# An antibody Fv against the sheet face and tail of a MoaD/ThiS family protein

The binder covered a largely hydrophobic face of the target's beta sheet, the loops beside it, and the C-terminal tail that ends in a pair of glycines. The target was a MoaD/ThiS family protein from a Peptococcaceae bacterium, and the binder was an antibody Fv. All structures were computed, and each effect on binding came from a calculated interface score rather than an experiment.

Target sequence: MKIQVYFVCQEVVGDMKDGIYEVAEGSTIRDLFSVCEKENNIFIKDEYRRWLVFLADGKQAQWDTVLHKVNTVHIIRAAVGG

Starting Fv: VH: QVQLVQSGAEVKKPGASVKVSCRASGYTFTRYFLHWVRQAPGQGLEWMGWSFPGSGSTNYTQKFQGRVTLTTDTSINTAYMELSRLRPDDTAVYYCARYIHSLFGKIEDNPWGQGTLVTVSS VL: QSVLTQPPSASGSPGQSVTISCTGTSNDDGGIDSVSWYQHHPGKAPKLMIYEVSKRLSGVPDRFSGSKSGNTASLTVSGLQAEDEADYYCNSTEYGVNWVFGGGTKLTVL

Predicted complex (target, then binder):
Amino acid sequence: MKIQVYFVCQEVVGDMKDGIYEVAEGSTIRDLFSVCEKENNIFIKDEYRRWLVFLADGKQAQWDTVLHKVNTVHIIRAAVGG
Amino acid sequence: QVQLVQSGAEVKKPGASVKVSCRASGYTFTRYFLHWVRQAPGQGLEWMGWSFPGSGSTNYTQKFQGRVTLTTDTSINTAYMELSRLRPDDTAVYYCARYIHSLFGKIEDNPWGQGTLVTVSS
Amino acid sequence: QSVLTQPPSASGSPGQSVTISCTGTSNDDGGIDSVSWYQHHPGKAPKLMIYEVSKRLSGVPDRFSGSKSGNTASLTVSGLQAEDEADYYCNSTEYGVNWVFGGGTKLTVL
Repeated sequence: MKIQVYFVCQEVVGDMKDGIYEVAEGSTIRDLFSVCEKENNIFIKDEYRRWLVFLADGKQAQWDTVLHKVNTVHIIRAAVGG
Repeated sequence: QVQLVQSGAEVKKPGASVKVSCRASGYTFTRYFLHWVRQAPGQGLEWMGWSFPGSGSTNYTQKFQGRVTLTTDTSINTAYMELSRLRPDDTAVYYCARYIHSLFGKIEDNPWGQGTLVTVSS
Repeated sequence: QSVLTQPPSASGSPGQSVTISCTGTSNDDGGIDSVSWYQHHPGKAPKLMIYEVSKRLSGVPDRFSGSKSGNTASLTVSGLQAEDEADYYCNSTEYGVNWVFGGGTKLTVL
């Protein structure tokens, strides 16, 4: 499945590029993010993962959310402490 | 300087709707979540939900699901909160608030709008 | 939904210290690890005082301090002044963006 990804979290992910990423059917947000890491050669420390919020076709998603018929994912910097 | 400027006070009858505006300036409107919070007289702060102007996405608390609609107009950096089927216990001050996080630094500002009083009475 | 529990009121005399508690009951991220504290004077917008448990916003006096122990966060106001009379709210996030507020504590300066 092909998913358009938008990054609104450059403080966390650096120069990861917006674009179309391909994942297997039944992939999770975690699987998609791993593909983003590999394709950009940018790997996020586990401690920074709490700084990310995911919207899958505009609906809030979690790391383990399965991507079923999802076209677009926004990856956004989270608030910490407020 | 980050600012959130809200529309003026409103008086409504039960069953009506109200739409409160929140105009943002001094930051990139599409990159930050915007929260809506209310305080009824003698009550605490009550979170209603958020909007994300960059995608048009929203999330509401269960209490407000079906009555609240959060929208944004990115051409004028303005967010709107519409509450329908008003009741007297919806009388409150309504705030928009943008939260800021610093990546590994101090938070400089956590701007809130000045508040909008909505009075619902017969 | 996560819950943050605060005492409804607290009081102290000028120059004394008062501590306000905030206890979490959710096992998501509604716990105490990312608590903020807001000061709210009637007729004004809420003012962020403390974030990430113990970090003061720029311009907040150091007589406002935050801490945690177990599932309880605490705001301590030392050297109480008349202007400290306000409502105080703890706040945390769920899933990085959803807000949870405590019920608020009315601080009275005697």

Binder residues carry H: for the heavy chain or L: for the light chain, while target residues have no prefix. Numbering runs sequentially along each chain. Each trial was built on and compared with the reference, the best design up to that point.

## CDR-H2 and the edge of the sheet

Trial 1 combined H:W50->L with L:Y95->N, and the modelled interface deteriorated sharply. In the reference, H:W50 lay against L55 and L:Y95 against Q62. The variant could not be placed reliably on the target, so its contacts were unknown. Both substitutions traded a broad aromatic ring for a smaller side chain, which may have left too little surface to seat the Fv.

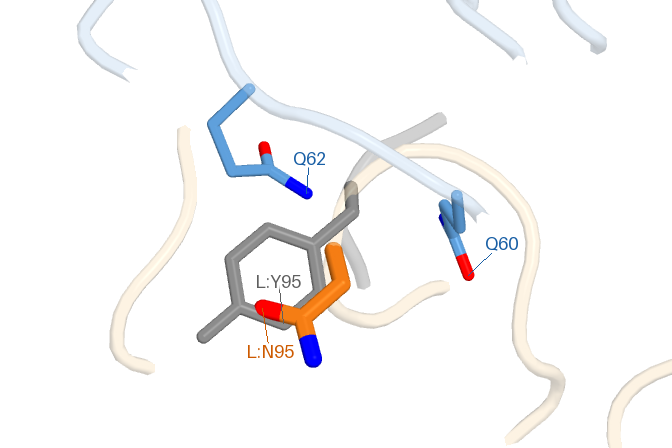
L:Y95->N near Q60 and Q62, overlaid on the reference pose, with the old side chain gray, the new one orange and target residues blue. Here and below, any dashes link polar atoms that lie close in one sampled model; the text goes by what most predictions agree on, which may be fewer bonds.

In trial 2, H:S57->R alone was far inferior by the score. The serine had nestled against G58 and hydrogen-bonded to its backbone, whereas the arginine variant gave no dependable binding mode. A long, charged side chain probably did not fit where the two loops approached so closely.

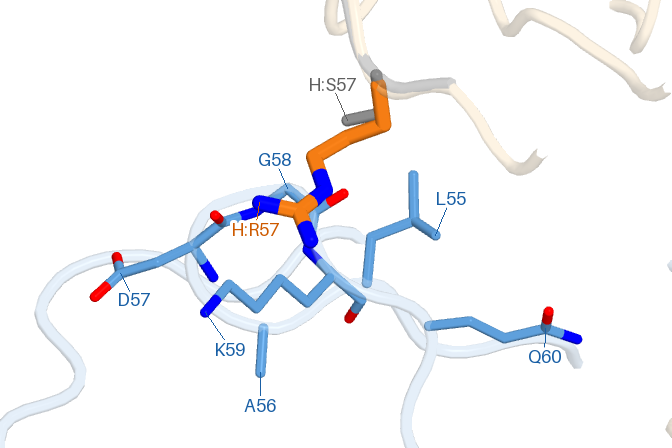
H:S57->R overlaid on the reference pose, beside the target segment from L55 to Q60.

## R77 and the start of the tail

Trial 3 rewrote CDR-H3 with H:Y99->D, H:I100->P, H:H101->F and H:I107->V, and the modelled interface became much worse. H:D99 kept the tyrosine's contact with A79 and added a hydrogen bond to its backbone, while H:P100 and H:V107 newly reached V80. However, H:H101 had hydrogen-bonded to R77 and the A78 backbone, and H:F101 merely rested against E11 and R77. H:Y32 also lost its packing on R77, and H:L103 left W51. The lost polar pairing was a plausible cause, though no substitution was isolated.

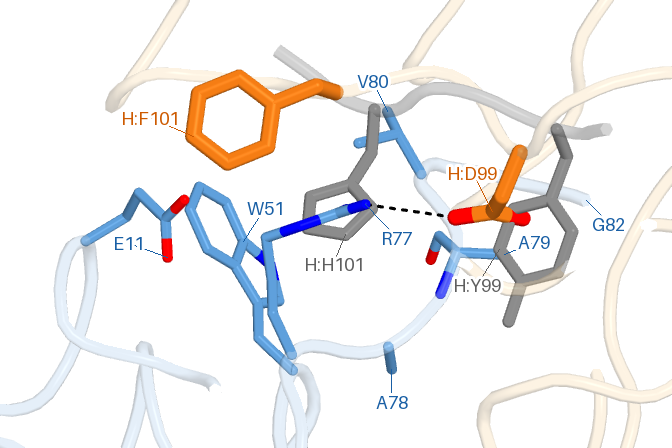
H:H101->F and H:Y99->D among E11, W51, R77 and the tail residues A78 to V80.

With H:H101->E and L:T93->V in trial 4, the modelled interface improved. The glutamate gave up the histidine's contacts with W51, A78 and A79 but formed a salt bridge with R77. L:T93 had only grazed A79 and G82, whereas the similarly shaped, nonpolar valine packed against V80. H:F104 gained V12, although H:Y32 loosened from R77 and L:S36 lost its bond to G81. Matching charge at R77 and hydrophobicity at V80 could each have helped. This variant became the reference.

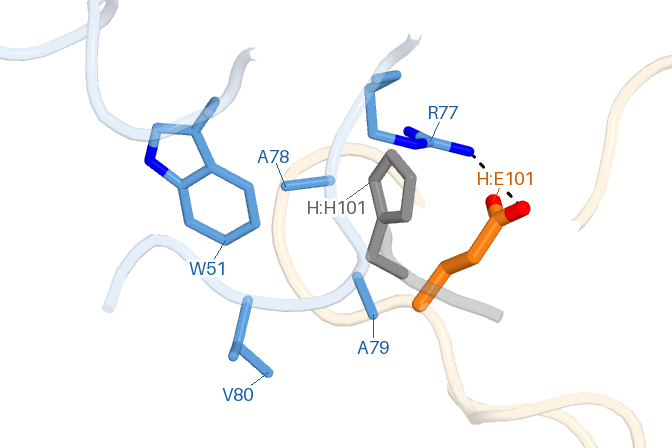
H:H101->E beside R77, with W51, A78, A79 and V80 also drawn.

## The hydrophobic patch and its rim

Trial 5 made the single substitution H:F33->Y, which proved far inferior by the score. The phenylalanine had sat on V53 and I76, and with tyrosine the complex had no trustworthy orientation. Since only a hydroxyl was added, the site probably lacked either room or a hydrogen-bonding partner for it.

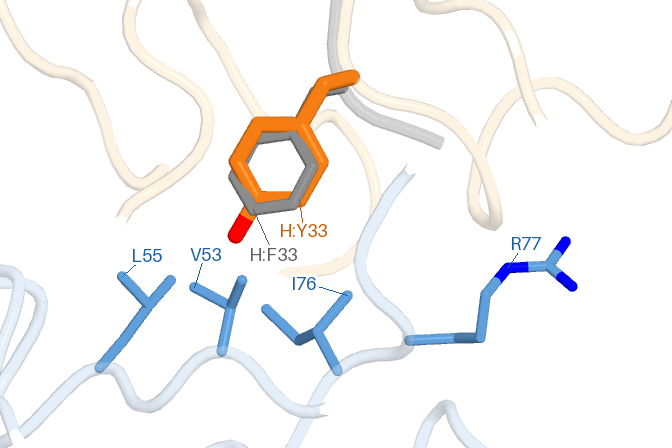
H:F33->Y overlaid on the reference pose, facing V53, L55 and I76.

H:F52->T and H:S55->V followed in trial 6, and the modelled interface deteriorated severely. H:F52 had spanned V8, L55 and I76, with H:S55 against H74. No reliable pose emerged to show the new contacts. Threonine was probably too short and polar to cover that patch, though the valine may also have contributed.

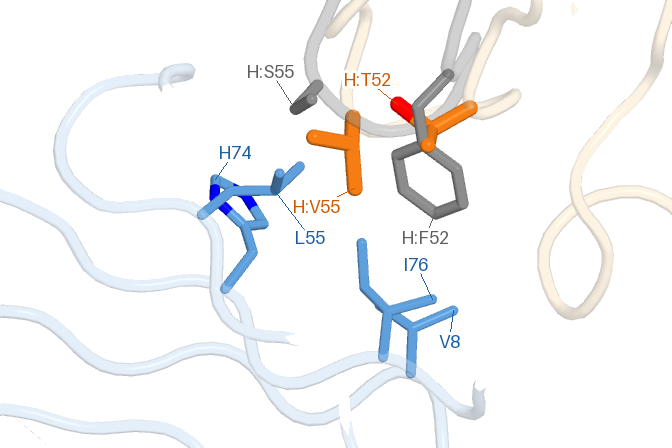
H:F52->T and H:S55->V near V8, L55, H74 and I76.

Trial 7, pairing H:F52->Y with H:G54->T, was inferior by the score. The tyrosine held L55 and I76 but lost V8. H:T54 only brushed H74, as the glycine had, and H:S55 slipped off that histidine. Keeping the ring may explain why the decline was smaller than in trial 6, while either the hydroxyl or the replacement of a flexible glycine could have shifted the loop.

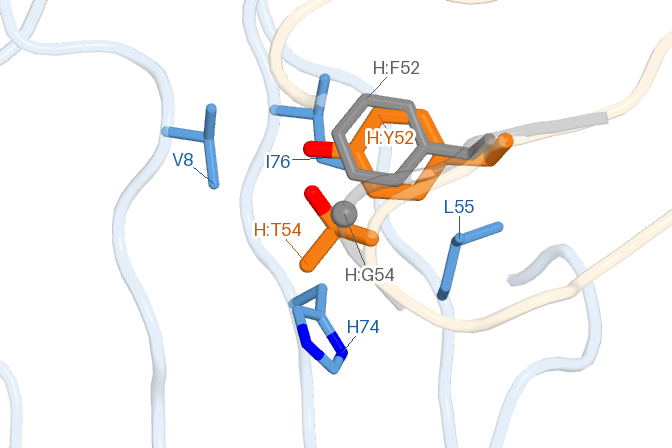
H:F52->Y and H:G54->T with V8, L55, H74 and I76.

Trial 8 introduced H:R31->M, H:Y32->W, H:S55->H and L:Y95->H, and the modelled interface worsened greatly. H:M31 stayed on V8 and bonded to R77 through its backbone, but lacked the arginine's hydrogen bond to Q10 and salt bridge with E11. H:W32 packed more fully on R77, both histidines kept their predecessors' partners, and the light chain gained packing along V80 to G82. Losing the polar links may have mattered, but the contacts did not explain so large a decline.

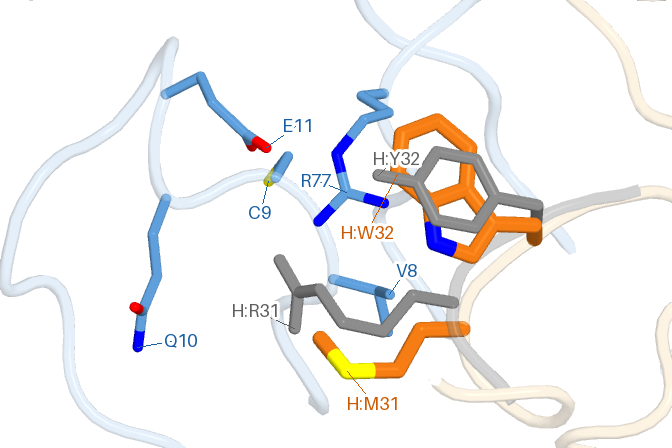
H:R31->M and H:Y32->W near V8, Q10, E11 and R77.

## The tail and the surrounding loops

In trial 9, H:Y99->P by itself improved the modelled interface. The tyrosine had by then been making only marginal contact with A79, whereas proline packed against it. The pose shifted, bringing H:I100 onto G81, H:L103 onto R77 and L:Y38 into a hydrogen bond with the G82 backbone, while L:Y95 lost its backbone bond to Q60. The compact, rigid proline probably shaped CDR-H3 to receive the tail more closely. It was carried into the new reference.

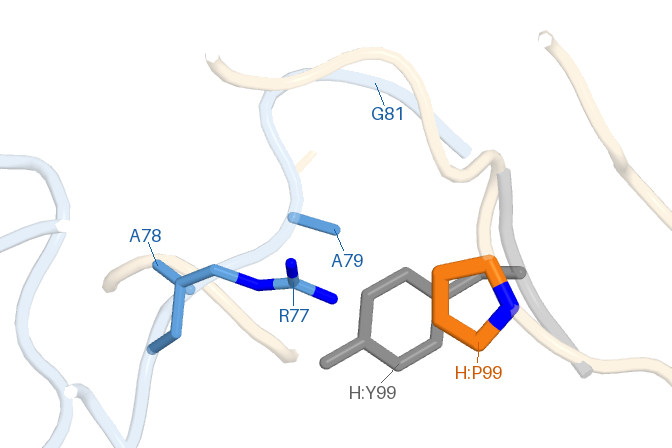
H:Y99->P beside R77, A78, A79 and G81.

Trial 10 joined H:F33->Y to L:S36->A, L:V97->Y and L:N98->R, a set that was far inferior by the score. The model did not settle on a credible complex. Alanine removed the hydroxyl that had bonded to G82, and larger residues replaced L:V97 on V53 and L:N98, the partner of Q60. H:F33->Y had been highly unfavorable alone, so little could be inferred about the light-chain substitutions.

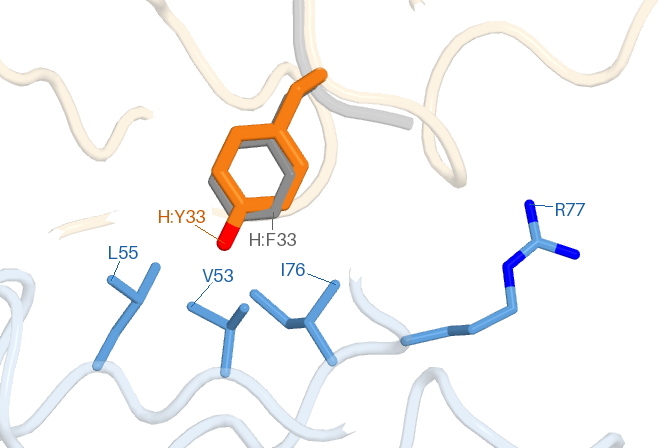
H:F33->Y overlaid on the reference pose, with V53, L55, I76 and R77.

For trial 11, the substitutions were H:R31->M, H:F52->L, H:S57->T and H:L103->Y, and the modelled interface deteriorated steeply. The binder's position became uncertain. Methionine could not reproduce the polar links to Q10 and E11, and leucine offered less cover for V8, L55 and I76. Threonine added bulk beside G58, as did tyrosine where H:L103 had met W51 and R77. Any of these could have been responsible.

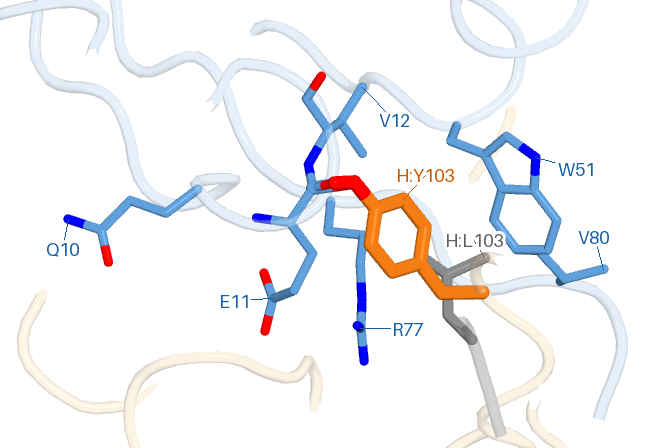
H:L103->Y among E11, V12, W51, R77 and V80.

Trial 12 brought together H:R31->F, H:F33->N, H:S57->A and L:Y95->R and was much inferior by the score. Again no pose was dependable. The substitutions removed side chains that had bonded to Q10, E11 and G58, along with the ring against Q62. They also put a small polar residue opposite V53 and I76, a likely mismatch given the result of adding just a hydroxyl there.

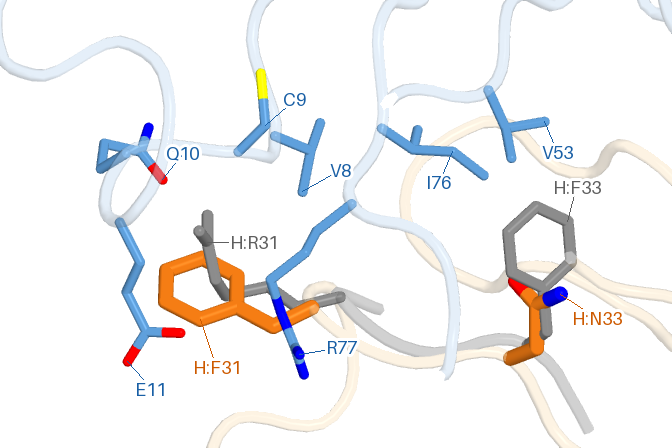
H:R31->F and H:F33->N near V8, Q10, E11, V53 and I76.

After H:W50->V and L:E52->P in trial 13, the modelled interface was far poorer. H:W50 had covered L55 and Q60, and L:E52 had leaned on V80, but the variant's contacts could not be established. As in trial 1, shrinking the tryptophan accompanied a large decline, although a proline could also have distorted CDR-L2.

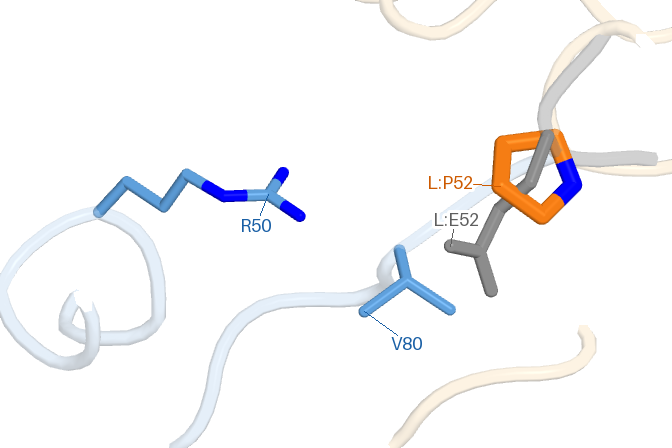
L:E52->P overlaid on the reference pose, next to R50 and V80.

## CDR-H3 between W51 and the tail

Trial 14 paired H:S57->G with H:L103->P and was superior by the score. Glycine gave up the serine's hydrogen bond and only skimmed G58, suggesting that space mattered more there than the bond. H:P103 kept W51 and exchanged R77 for V80. H:I100 gained a backbone-to-backbone hydrogen bond with V80 and H:Y32 bonded to R77, although H:R31 drew near that like charge. Proline may have braced the loop against the tail, but the two effects were not separated. Both substitutions entered the reference.

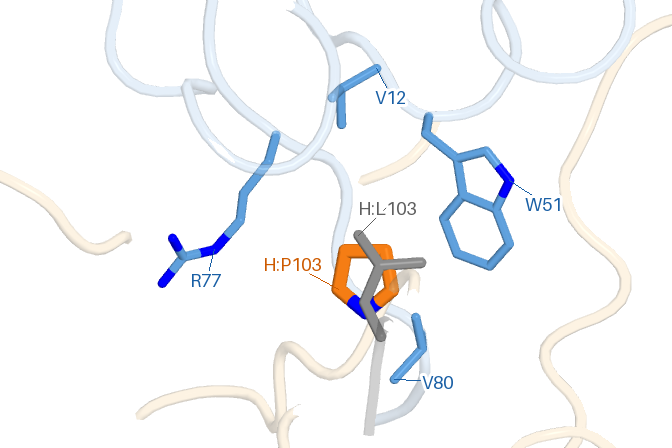
H:L103->P with V12, W51, R77 and V80.

H:F104->P, tested alone in trial 15, left the modelled interface essentially unchanged. The phenylalanine had touched E11, V12, Y48 and W51, while proline kept only W51. H:S102 gained packing on V80, and H:I100 and H:Y32 lost theirs on V80 and R77, respectively. The ring's wide reach apparently added little on balance. The reference was retained.

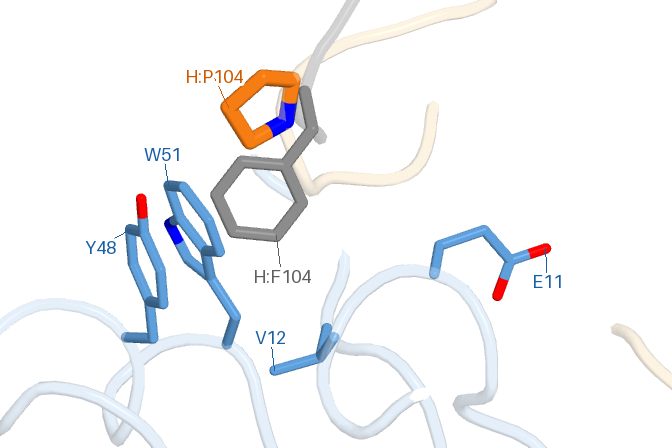
H:F104->P near E11, V12, Y48 and W51.

Trial 16 combined H:R31->K, H:Y32->H, H:I100->L and H:F104->P, and the modelled interface improved. H:K31 kept V8 and lost the bond to Q10, but no longer held a positive charge close to R77. H:H32 preserved the hydrogen bond to R77 without the packing, H:L100 maintained the contacts with V80 and G81, and H:P104 again kept only W51. H:S102 now packed on W51 and bonded to the backbones of W51 and A78, while H:P103 left V80 and H:N110 lost its bond to G82. Reduced repulsion and a better-seated serine were plausible reasons for the gain. All four substitutions were carried forward.

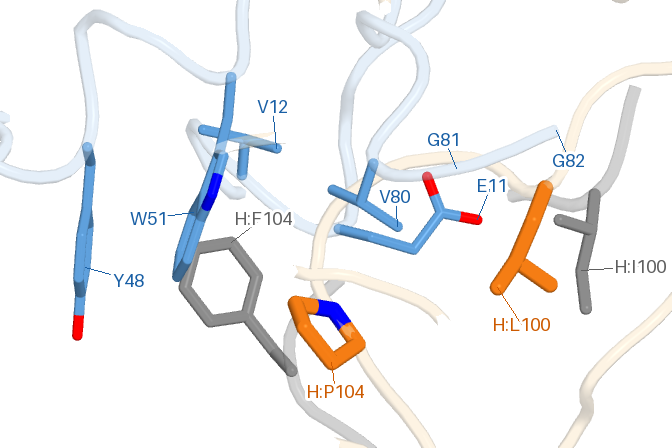
H:I100->L and H:F104->P with W51 and the tail residues V80 to G82.

In trial 17, H:F33->M, H:G57->Q, H:S102->D and L:V93->Q gave a design inferior by the score. The pose shifted, with H:M33 touching V8 instead of V53, L55 and I76, and H:Q57 reaching H74. H:D102 lost the serine's hydrogen bonds to W51, R77 and A78 and sat near the negative E11. L:Q93 bonded to the A79 backbone but left G81. H:K31 moved from V8 to C9, Q10 and D18, while H:H32 lost R77 and H:W50 lost Q60. The new contacts apparently did not offset the lost sheet packing and the charge repulsion.

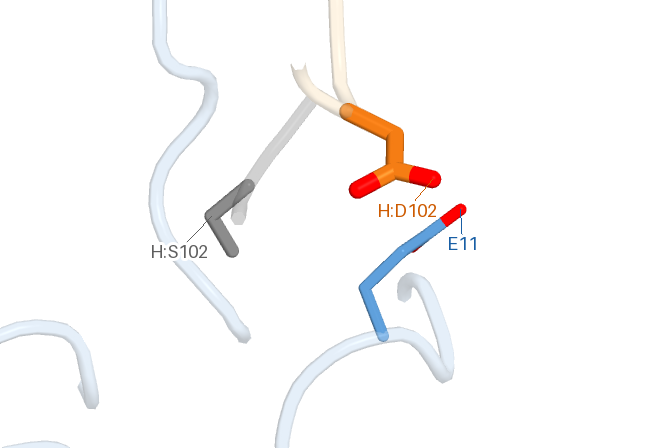
H:S102->D near E11, with the reference binder overlaid on the new pose.

## What the target asked of a binder

The best design was that of trial 16, far superior to the start by the score and with a confidently predicted interface. It carried H:R31->K, H:Y32->H, H:S57->G, H:Y99->P, H:I100->L, H:H101->E, H:L103->P, H:F104->P and L:T93->V.

Final Fv: VH: QVQLVQSGAEVKKPGASVKVSCRASGYTFTKHFLHWVRQAPGQGLEWMGWSFPGSGGTNYTQKFQGRVTLTTDTSINTAYMELSRLRPDDTAVYYCARPLESPPGKIEDNPWGQGTLVTVSS VL: QSVLTQPPSASGSPGQSVTISCTGTSNDDGGIDSVSWYQHHPGKAPKLMIYEVSKRLSGVPDRFSGSKSGNTASLTVSGLQAEDEADYYCNSVEYGVNWVFGGGTKLTVL

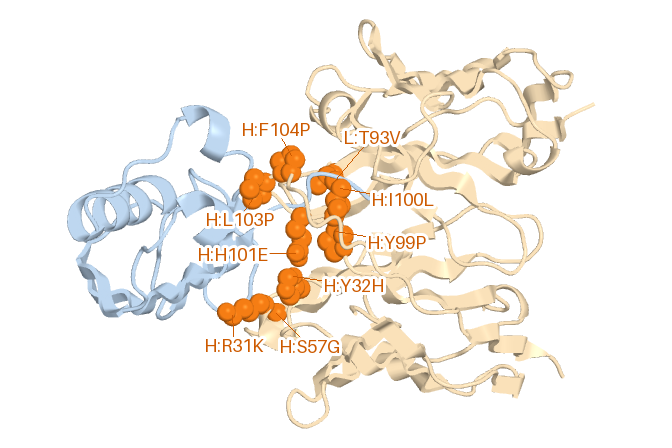
The final complex, with the target pale blue, the binder pale orange and side chains that differ from the start as orange spheres.

On the sheet, the predictions favored aromatic cover of V8, V53, L55 and I76 by H:F33, H:W50 and H:F52. Every variant that altered one of these fared worse, though only H:F33->Y was tested alone. At R77 they favored an acidic partner, H:E101, with a hydrogen bond from H:H32.

Along the tail, they favored compact nonpolar side chains at H:P99 and L:V93, backbone pairing through H:L100 and L:G96, and hydrogen bonds to G82 from L:S36, L:Y38, L:N91 and L:W99. Beside W51, the preferred arrangement was a small hydrogen-bonding residue, H:S102, followed by prolines.

The predictions argued against smaller or more polar residues on the hydrophobic patch and against bulk at position 57 of the heavy chain, opposite G58. More tentatively, they disfavored an acid near E11 or an added positive charge near R77. Extra contacts at the rim did not by themselves improve predicted binding.